# Editing a nanobody against a Roseibium SnoaL-like protein

The target is a SnoaL-like protein from Roseibium: MNPPGKQITNGFNGRLEKRFQAFFYDWMFGDEMSPEQVLETYFDPGFTAVIDWHSLSRAEFGSRIKRMRQEAVVQNQVFHQMMEDGDRLFSMHELSGVSLASGKPFETFAIAYFEFNDNRLLRGYLNSVTKGDARDRDIASQH

The starting nanobody, numbered sequentially along its chain: DVQLQASGGGSVQAGGSLRLSCVASQNLDDFVTLGWYRQVPGSQRERVALIISGSTFYAGSVEGRFTISRDNAKNSIYLQMNNLKPEDSAVYYCRARDVFTYWGQGTQVTVSS

The predicted pose of the binder on its target:
């Protein structure tokens, strides 16, 4: 099974579209970067996000990157739609895998909007829904 | 379409030096990682040196002897190889990656005892 980020043939080849796909690969599947390297490579020092109406600082998002690698095995990612305009990116995507906490499958669907500074994420706004075991329903939220 | 053109390989006595060059067809800042890999026949390509977001990383066997660098104005990636050993003999490939991986054609390095 090939990771989603290696042989993309789905037509999302804009500069920011490719950058965001590469971020997901390095975050979710890749073993070439530590969580700290993912943050440094892909995120502006001033990055902030709102995920499911919960605000996260860059440091808090970095903790999420680390936690996801420790608590889940991601098996698939699909980008249903992506669009970019200037420094802005829209993504409709999903990921699925197995939670290490529950041992059960999960599937997360997200609609996300991002602003970039050059090639680094500056601000994100995401809503997501996770299907699976009740223990895994808030993986994408803070509590 | 991304193209990488590698050059600078050759034959050298142990203890010698070589400098490999790789010219990309577009700005290096479009890529997430840049690197050099090497391969001997019958083995997988092995990572030698990487640039990730301005930081450099090396395989333990080459650290202190090899230096990866870039020149954005020339769209070029370099590998300075000093104190070469016979074990360094291989085909060297430059690599650039965004969501896709792009490889140069390779350049042979041969180090004689």
């Amino acid at each position: 099974m090939n990771p989603p980020g290696k042989q993309i043939t789905n037509g999302f080849n804009g500069r920011l579209e490719k950058r965001f796909q590469a971020f997901f690969y390095d975050w979710m599947f890749g073993d070439e970067m530590s969580p700290e390297q993912v943050l440094e490579t892909y995120f502006d020092p001033g990055f902030t996000a709102v995920i499911d109406w919960h605000s996260l600082s860059r440091a808090e998002f970095g903790s999420r990157i680390k936690r996801m690698r420790q608590e889940a095995v991601v098996q698939n990612q699909v980008f249903h739609q992506m669009m970019e305009d200037g420094d802005r990116l829209f993504s409709m995507h999903e990921l699925s895998g197995v939670s290490l906490a529950s041992g059960k499958p999960f599937e997360t669907f997200a609609i996300a909007y991002f602003e970039f500074n050059d090639n680094r994420l500056l601000r994100g706004y995401l809503n997501s829904v996770t299907k699976g075991d009740a223990r895994d329903r808030d993986i994408a939220s803070q509590h | 379409d991304v193209q990488l053109q590698a050059s600078g390989g050759g034959s050298v006595q142990a203890g010698g030096s070589l400098r490999l060059s790789c010219v990309a067809s577009q700005n290096l800042d479009d890529f997430v990682t840049l690197g050099w890999y090497r391969q001997v026949p019958g083995s997988q390509r092995e990572r030698v040196a990487l640039i990730i977001s301005g930081s450099t990383f090396y395989a333990g066997s080459v650290e202190g002897r090899f230096t990866i660098s870039r020149d954005n104005a020339k769209n070029s990636i370099y590998l300075q190889m000093n104190n070469l050993k016979p074990e360094d003999s291989a085909v060297y490939y430059c690599r650039a990656r965004d969501v896709f991986t792009y490889w140069g054609q390779g350049t042979q390095v041969t180090v004689s005892s």

All structures and outcomes here come from computational prediction, not from measurement.

1. The first mutant combines F31M in CDR1 with R97N in CDR3, and it underperforms the starting design badly in silico, with no reliable binding mode. Binder F31 only grazes target R19, whereas R97 forms salt bridges with target D26 and E32. A short, neutral asparagine cannot replace those, which makes R97N the likelier cause, though the pair does not separate the edits.

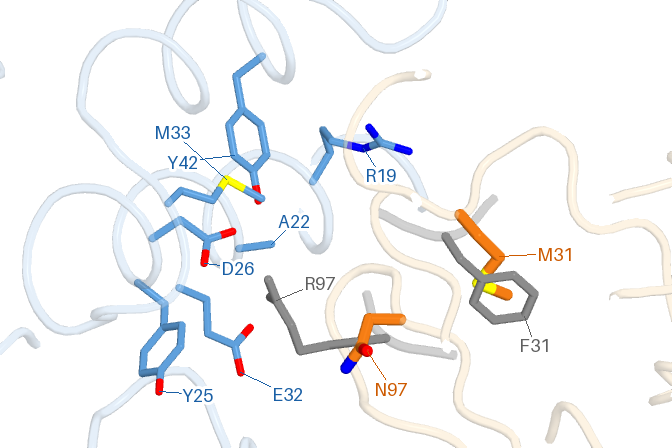
R97N and F31M laid onto the earlier pose near target R19, Y25, D26 and E32, with old side chains gray, new ones orange and target residues blue. These views use one predicted model apiece and draw its polar contacts as dashes; the discussion ignores those that don't recur across predictions.

2. With F31L alone, predicted binding is essentially unchanged. Leucine brushes target R19 as lightly as phenylalanine does, although neighboring binder V32 stops packing against that arginine. The aromatic ring seems dispensable here. The starting design remains the running best.

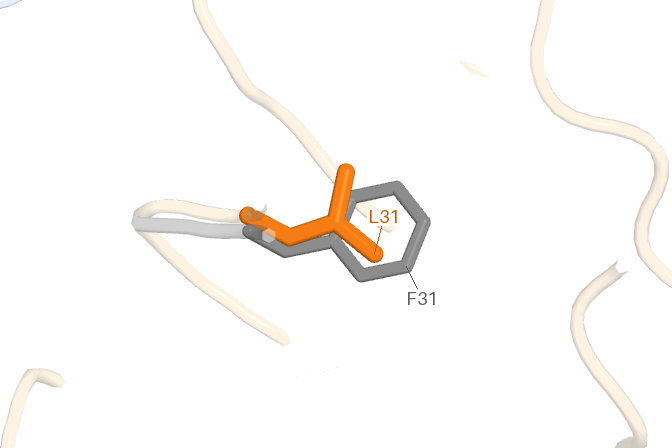
F31L, with no target residue close enough to be drawn.

3. The CDR1 edit D29P comes out far behind in the prediction. Binder D29 hydrogen-bonds through its backbone to target R19 and N119, and the mutant cannot be placed with confidence. Proline has no amide hydrogen and restricts the main chain, so it may disturb the loop shape those bonds require.

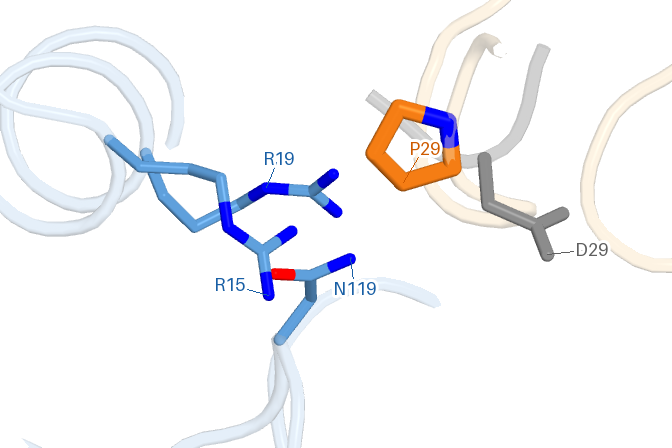
D29P laid onto the earlier pose, with target R15, R19 and N119.

4. Predicted binding is reduced by F100R in CDR3. The phenylalanine makes only glancing contact with target N13, and arginine finds no stable partner. Binder F57 gains packing against target Q37, but V32 loses its packing on target R19 and D98 its packing on target K18. Added positive charge near this basic stretch may unsettle the loop.

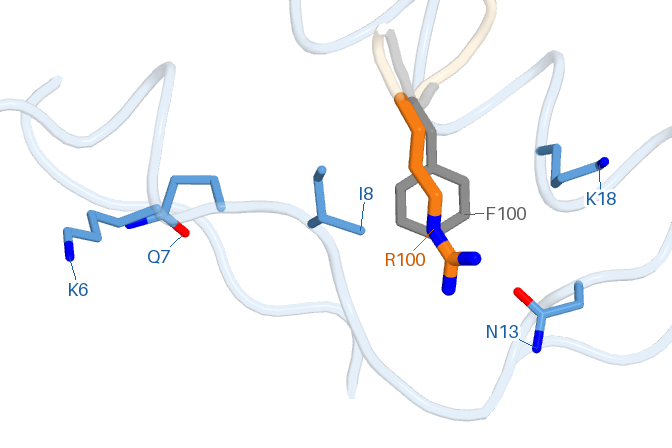
F100R, with target K6, Q7, I8, N13 and K18.

5. Pairing S53N in CDR2 with F100L in CDR3 also underperforms in silico. Asparagine keeps the serine's hydrogen bond to target R120, adds one to the backbone of target E40 and lies against T41. Leucine trades the faint touch on target N13 for packing against Q7. These gains do not explain the decline, and neither edit can be singled out.

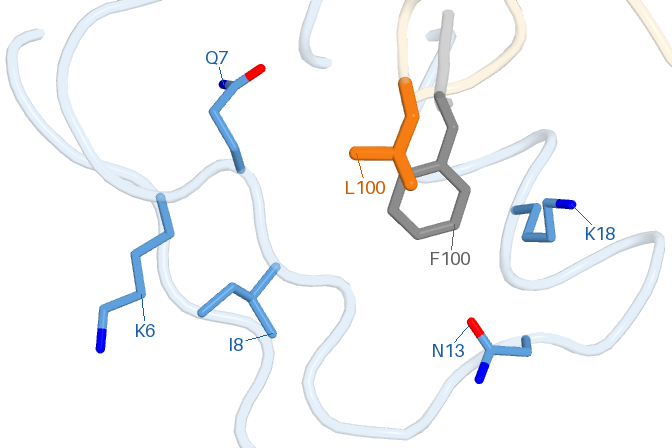
F100L, with target K6, Q7, I8, N13 and K18.

6. I52L, in CDR2, sharply reduces predicted binding. Isoleucine rests against target M33, while leucine holds no lasting contact. The pose shifts, and binder D98 and V99 lose their packing on target K18, with V99 also leaving Q21. Since the two side chains are isomers, the fit probably depends on isoleucine's branching close to the backbone.

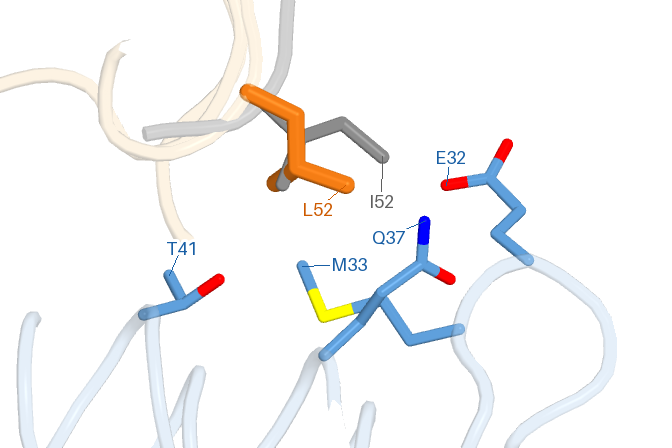
I52L, with target E32, M33, Q37 and T41.

7. The mutant carrying F31E in CDR1 and V99Y in CDR3 falls far behind in the prediction and has no dependable pose. Binder F31 has little contact beyond a brush with target R19, while V99 packs against K18 and Q21 on a target helix. Tyrosine could be too bulky there, or glutamate could disrupt CDR1 by replacing a hydrophobic side chain.

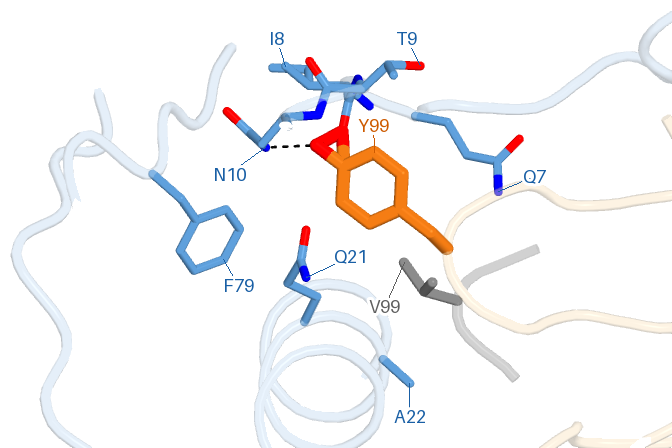
V99Y, with target residues including Q7, I8, Q21 and A22.

8. R97K underperforms by a wide margin in silico, leaving the binding mode uncertain. This CDR3 arginine bridges target D26, in a helix, and E32, in a loop. Lysine keeps the charge, but its single amino group probably cannot span both carboxylates as the broad guanidinium group does.

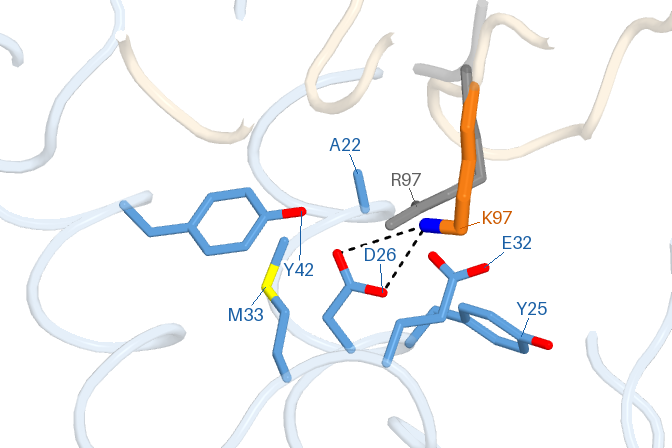
R97K, with target residues including Y25, D26 and E32.

9. With D98E in CDR3, predicted binding is improved. Aspartate packs and forms a salt bridge with target K18. Glutamate keeps that packing but moves the salt bridge to target R19, also lying against it and hydrogen-bonding to its backbone. The extra methylene seems to supply the reach. Elsewhere, binder V32 gains target T41 and F57 gains target Q37, while V99 loses target Q21. This mutant becomes the running best, so D98E is carried forward.

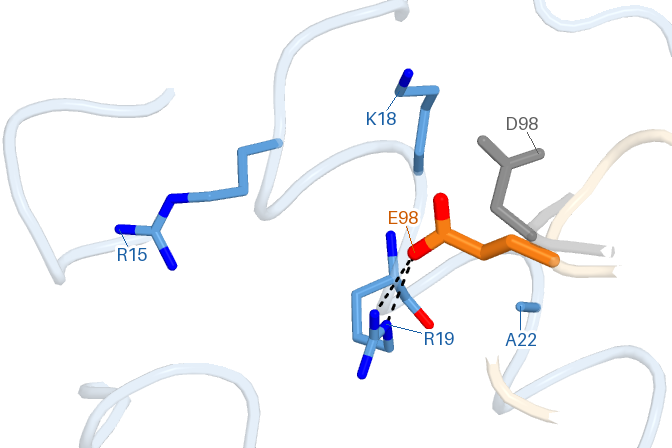
D98E, with target R15, K18, R19 and A22.

10. R95W, at the base of CDR3, comes out well behind the running best in the prediction. The arginine forms a salt bridge with target E32, and without it no convincing complex emerges. Tryptophan removes the charge and adds a rigid, bulky ring, either of which could spoil the fit around that glutamate.

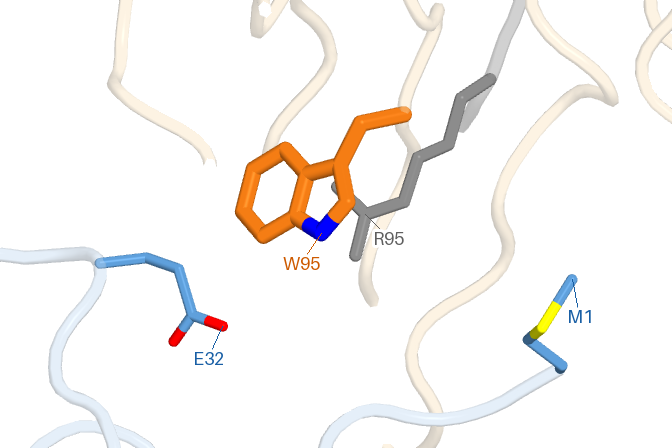
R95W, with target M1 and E32.

11. R97K, now on the D98E background, again reduces predicted binding greatly. This time there is a pose to inspect: lysine keeps the salt bridge with target D26 and packs against Y25, but loses E32. Binder V32 also loses its packing on target T41. That supports the inference that position 97 needs to hold both acidic residues at once.

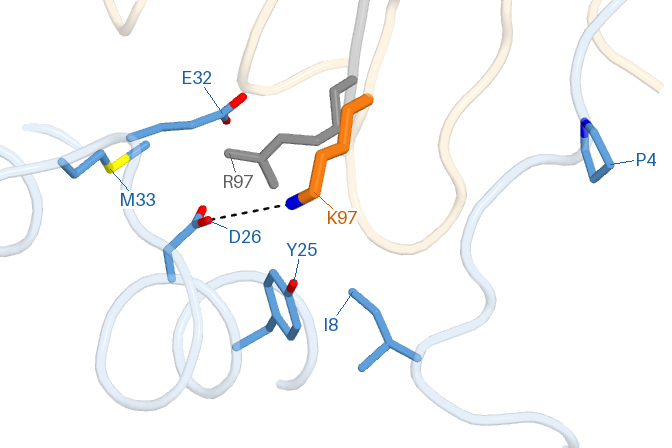
R97K, with target residues including Y25, D26, E32 and M33.

12. The CDR1 edit D30E performs on a par with the running best in silico. Both acidic side chains only skim target R19, so the added length finds no new interaction. The edit is not kept.

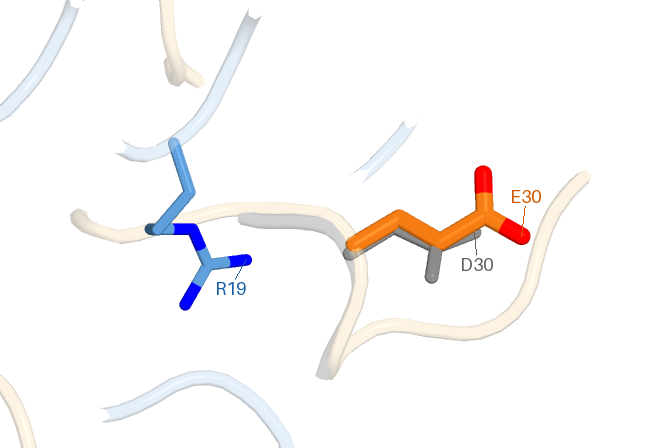
D30E, with target R19.

13. Together, D29E in CDR1 and F57Y in CDR2 leave predicted binding about where it was. Position 29 keeps its backbone hydrogen bond to target R19, as one would expect of a contact that needs no side chain. Tyrosine preserves the ring's packing against target Q37 and adds a hydrogen bond to it, with no net benefit for the pair. Neither edit is carried forward.

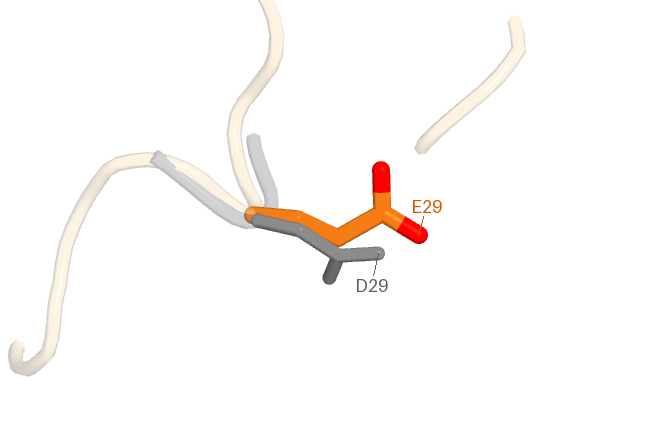
D29E, with no target residue near enough to be drawn.

14. The CDR2 pair I52H and G54N underperforms heavily in silico, with no trustworthy placement on the target. In the running best, I52 packs against target M33 and Q37, and G54 has no persistent contact. A flat, polar histidine is probably a poor substitute, consistent with the sensitivity seen for I52L, but losing glycine's flexibility could also distort the loop.

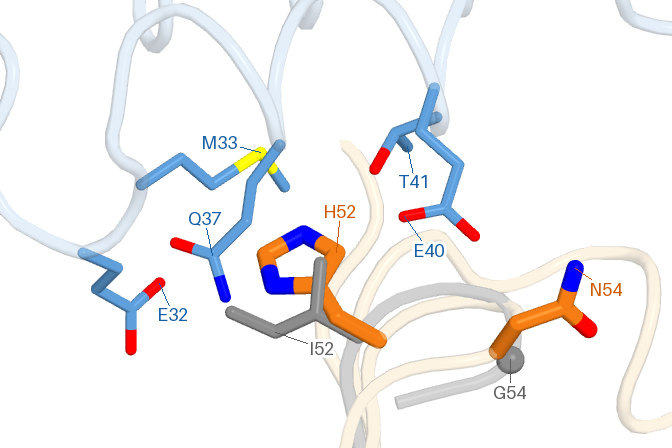
I52H and G54N laid onto the earlier pose, with target E32, M33, Q37, E40 and T41.

15. D30W in CDR1 with L50R in CDR2 lands far behind in the prediction. The original residues lightly touch target R19 and E32, respectively. The mutant adopts a different pose, with tryptophan against target P3 and P4 and arginine forming salt bridges with D26 and E32. R50 may compete with binder R97 for those partners, though the tryptophan could also drive the move.

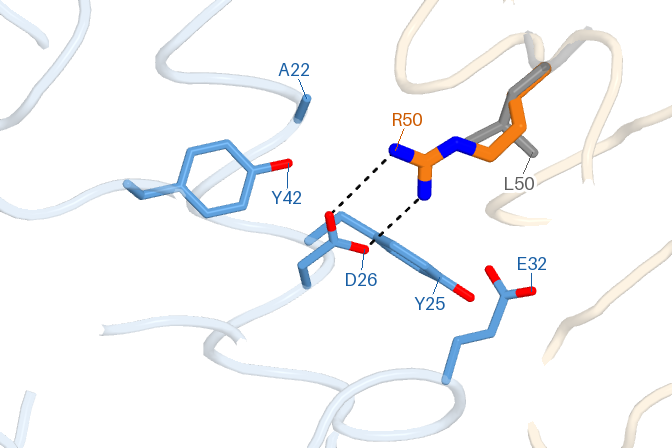
L50R, with the old binder laid onto the new pose near target Y25, D26 and E32.

16. Predicted binding is effectively unchanged by F57L in CDR2. The phenylalanine's packing against target Q37 gives way to faint leucine contacts with E32 and Q37. That ring contact apparently contributes little, and the running best stays as it is.

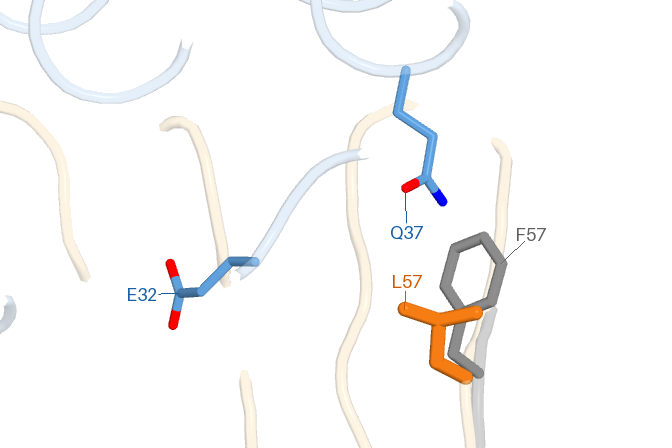
F57L, with target E32 and Q37.

17. D29R in CDR1 with F57T in CDR2 outperforms the running best in silico, and both edits are kept. Arginine retains the backbone hydrogen bond to target R19 despite the reversed charge, while threonine gives up the packing against target Q37 and makes no regular contact. The contacts do not account for the gain, and neither edit is tested alone.

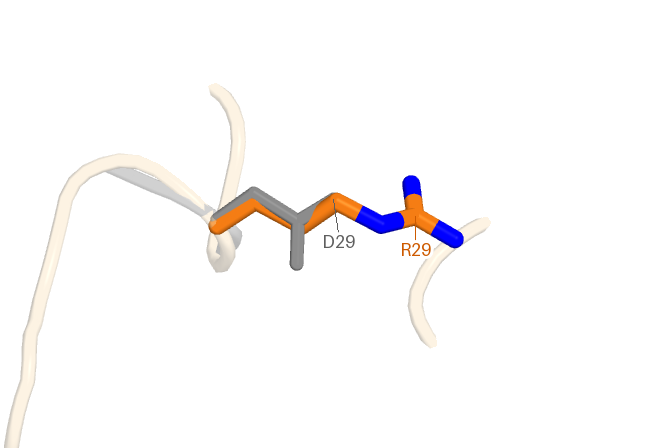
D29R, with no target residue close enough to be drawn.

The best design overall carries D29R, F57T and D98E. It comes out far ahead of the start in the prediction, with a confidently modelled interface.

Its sequence is: DVQLQASGGGSVQAGGSLRLSCVASQNLRDFVTLGWYRQVPGSQRERVALIISGSTTYAGSVEGRFTISRDNAKNSIYLQMNNLKPEDSAVYYCRAREVFTYWGQGTQVTVSS

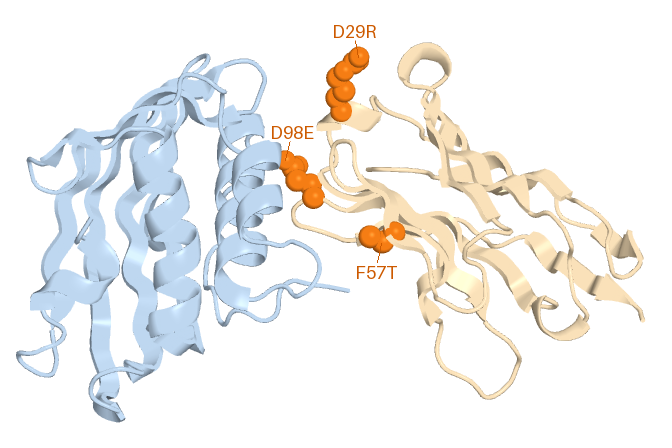
The final complex, with the target pale blue, the binder pale orange and the side chains that differ from the start as orange spheres.

The predictions favor a binder that meets the target's acidic patch with arginines. Framework R47 and CDR3 R95 and R97 all pair with target E32, and R97 also holds target D26 and packs against Y25. Lysine falls well short at 97, as does tryptophan at 95, while R47 is untested. Beside target K18 and R19 the preferred charge is negative, with glutamate favored over aspartate at binder position 98.

Compact hydrophobic side chains complete the modelled interface. Binder I52 fits against target E32, M33 and Q37, and even leucine is disfavored there. Binder V32 packs against target R19, M33, T41 and Y42, L50 against E32, and V99 against K18, although none of these three is varied alone. Binder S53 adds a hydrogen bond to target T41.

In CDR1, positions 29 and 30 bond to target R19 through their backbones, and the predictions allow either charge at 29 but not proline. Position 31 accepts leucine, and 57 needs no aromatic ring. Phenylalanine is best left at 100, since both mutants that replace it fall behind. Extra contacts alone are a poor guide, and the predictions favor avoiding edits that shift the pose or weaken the arginine network around target D26 and E32.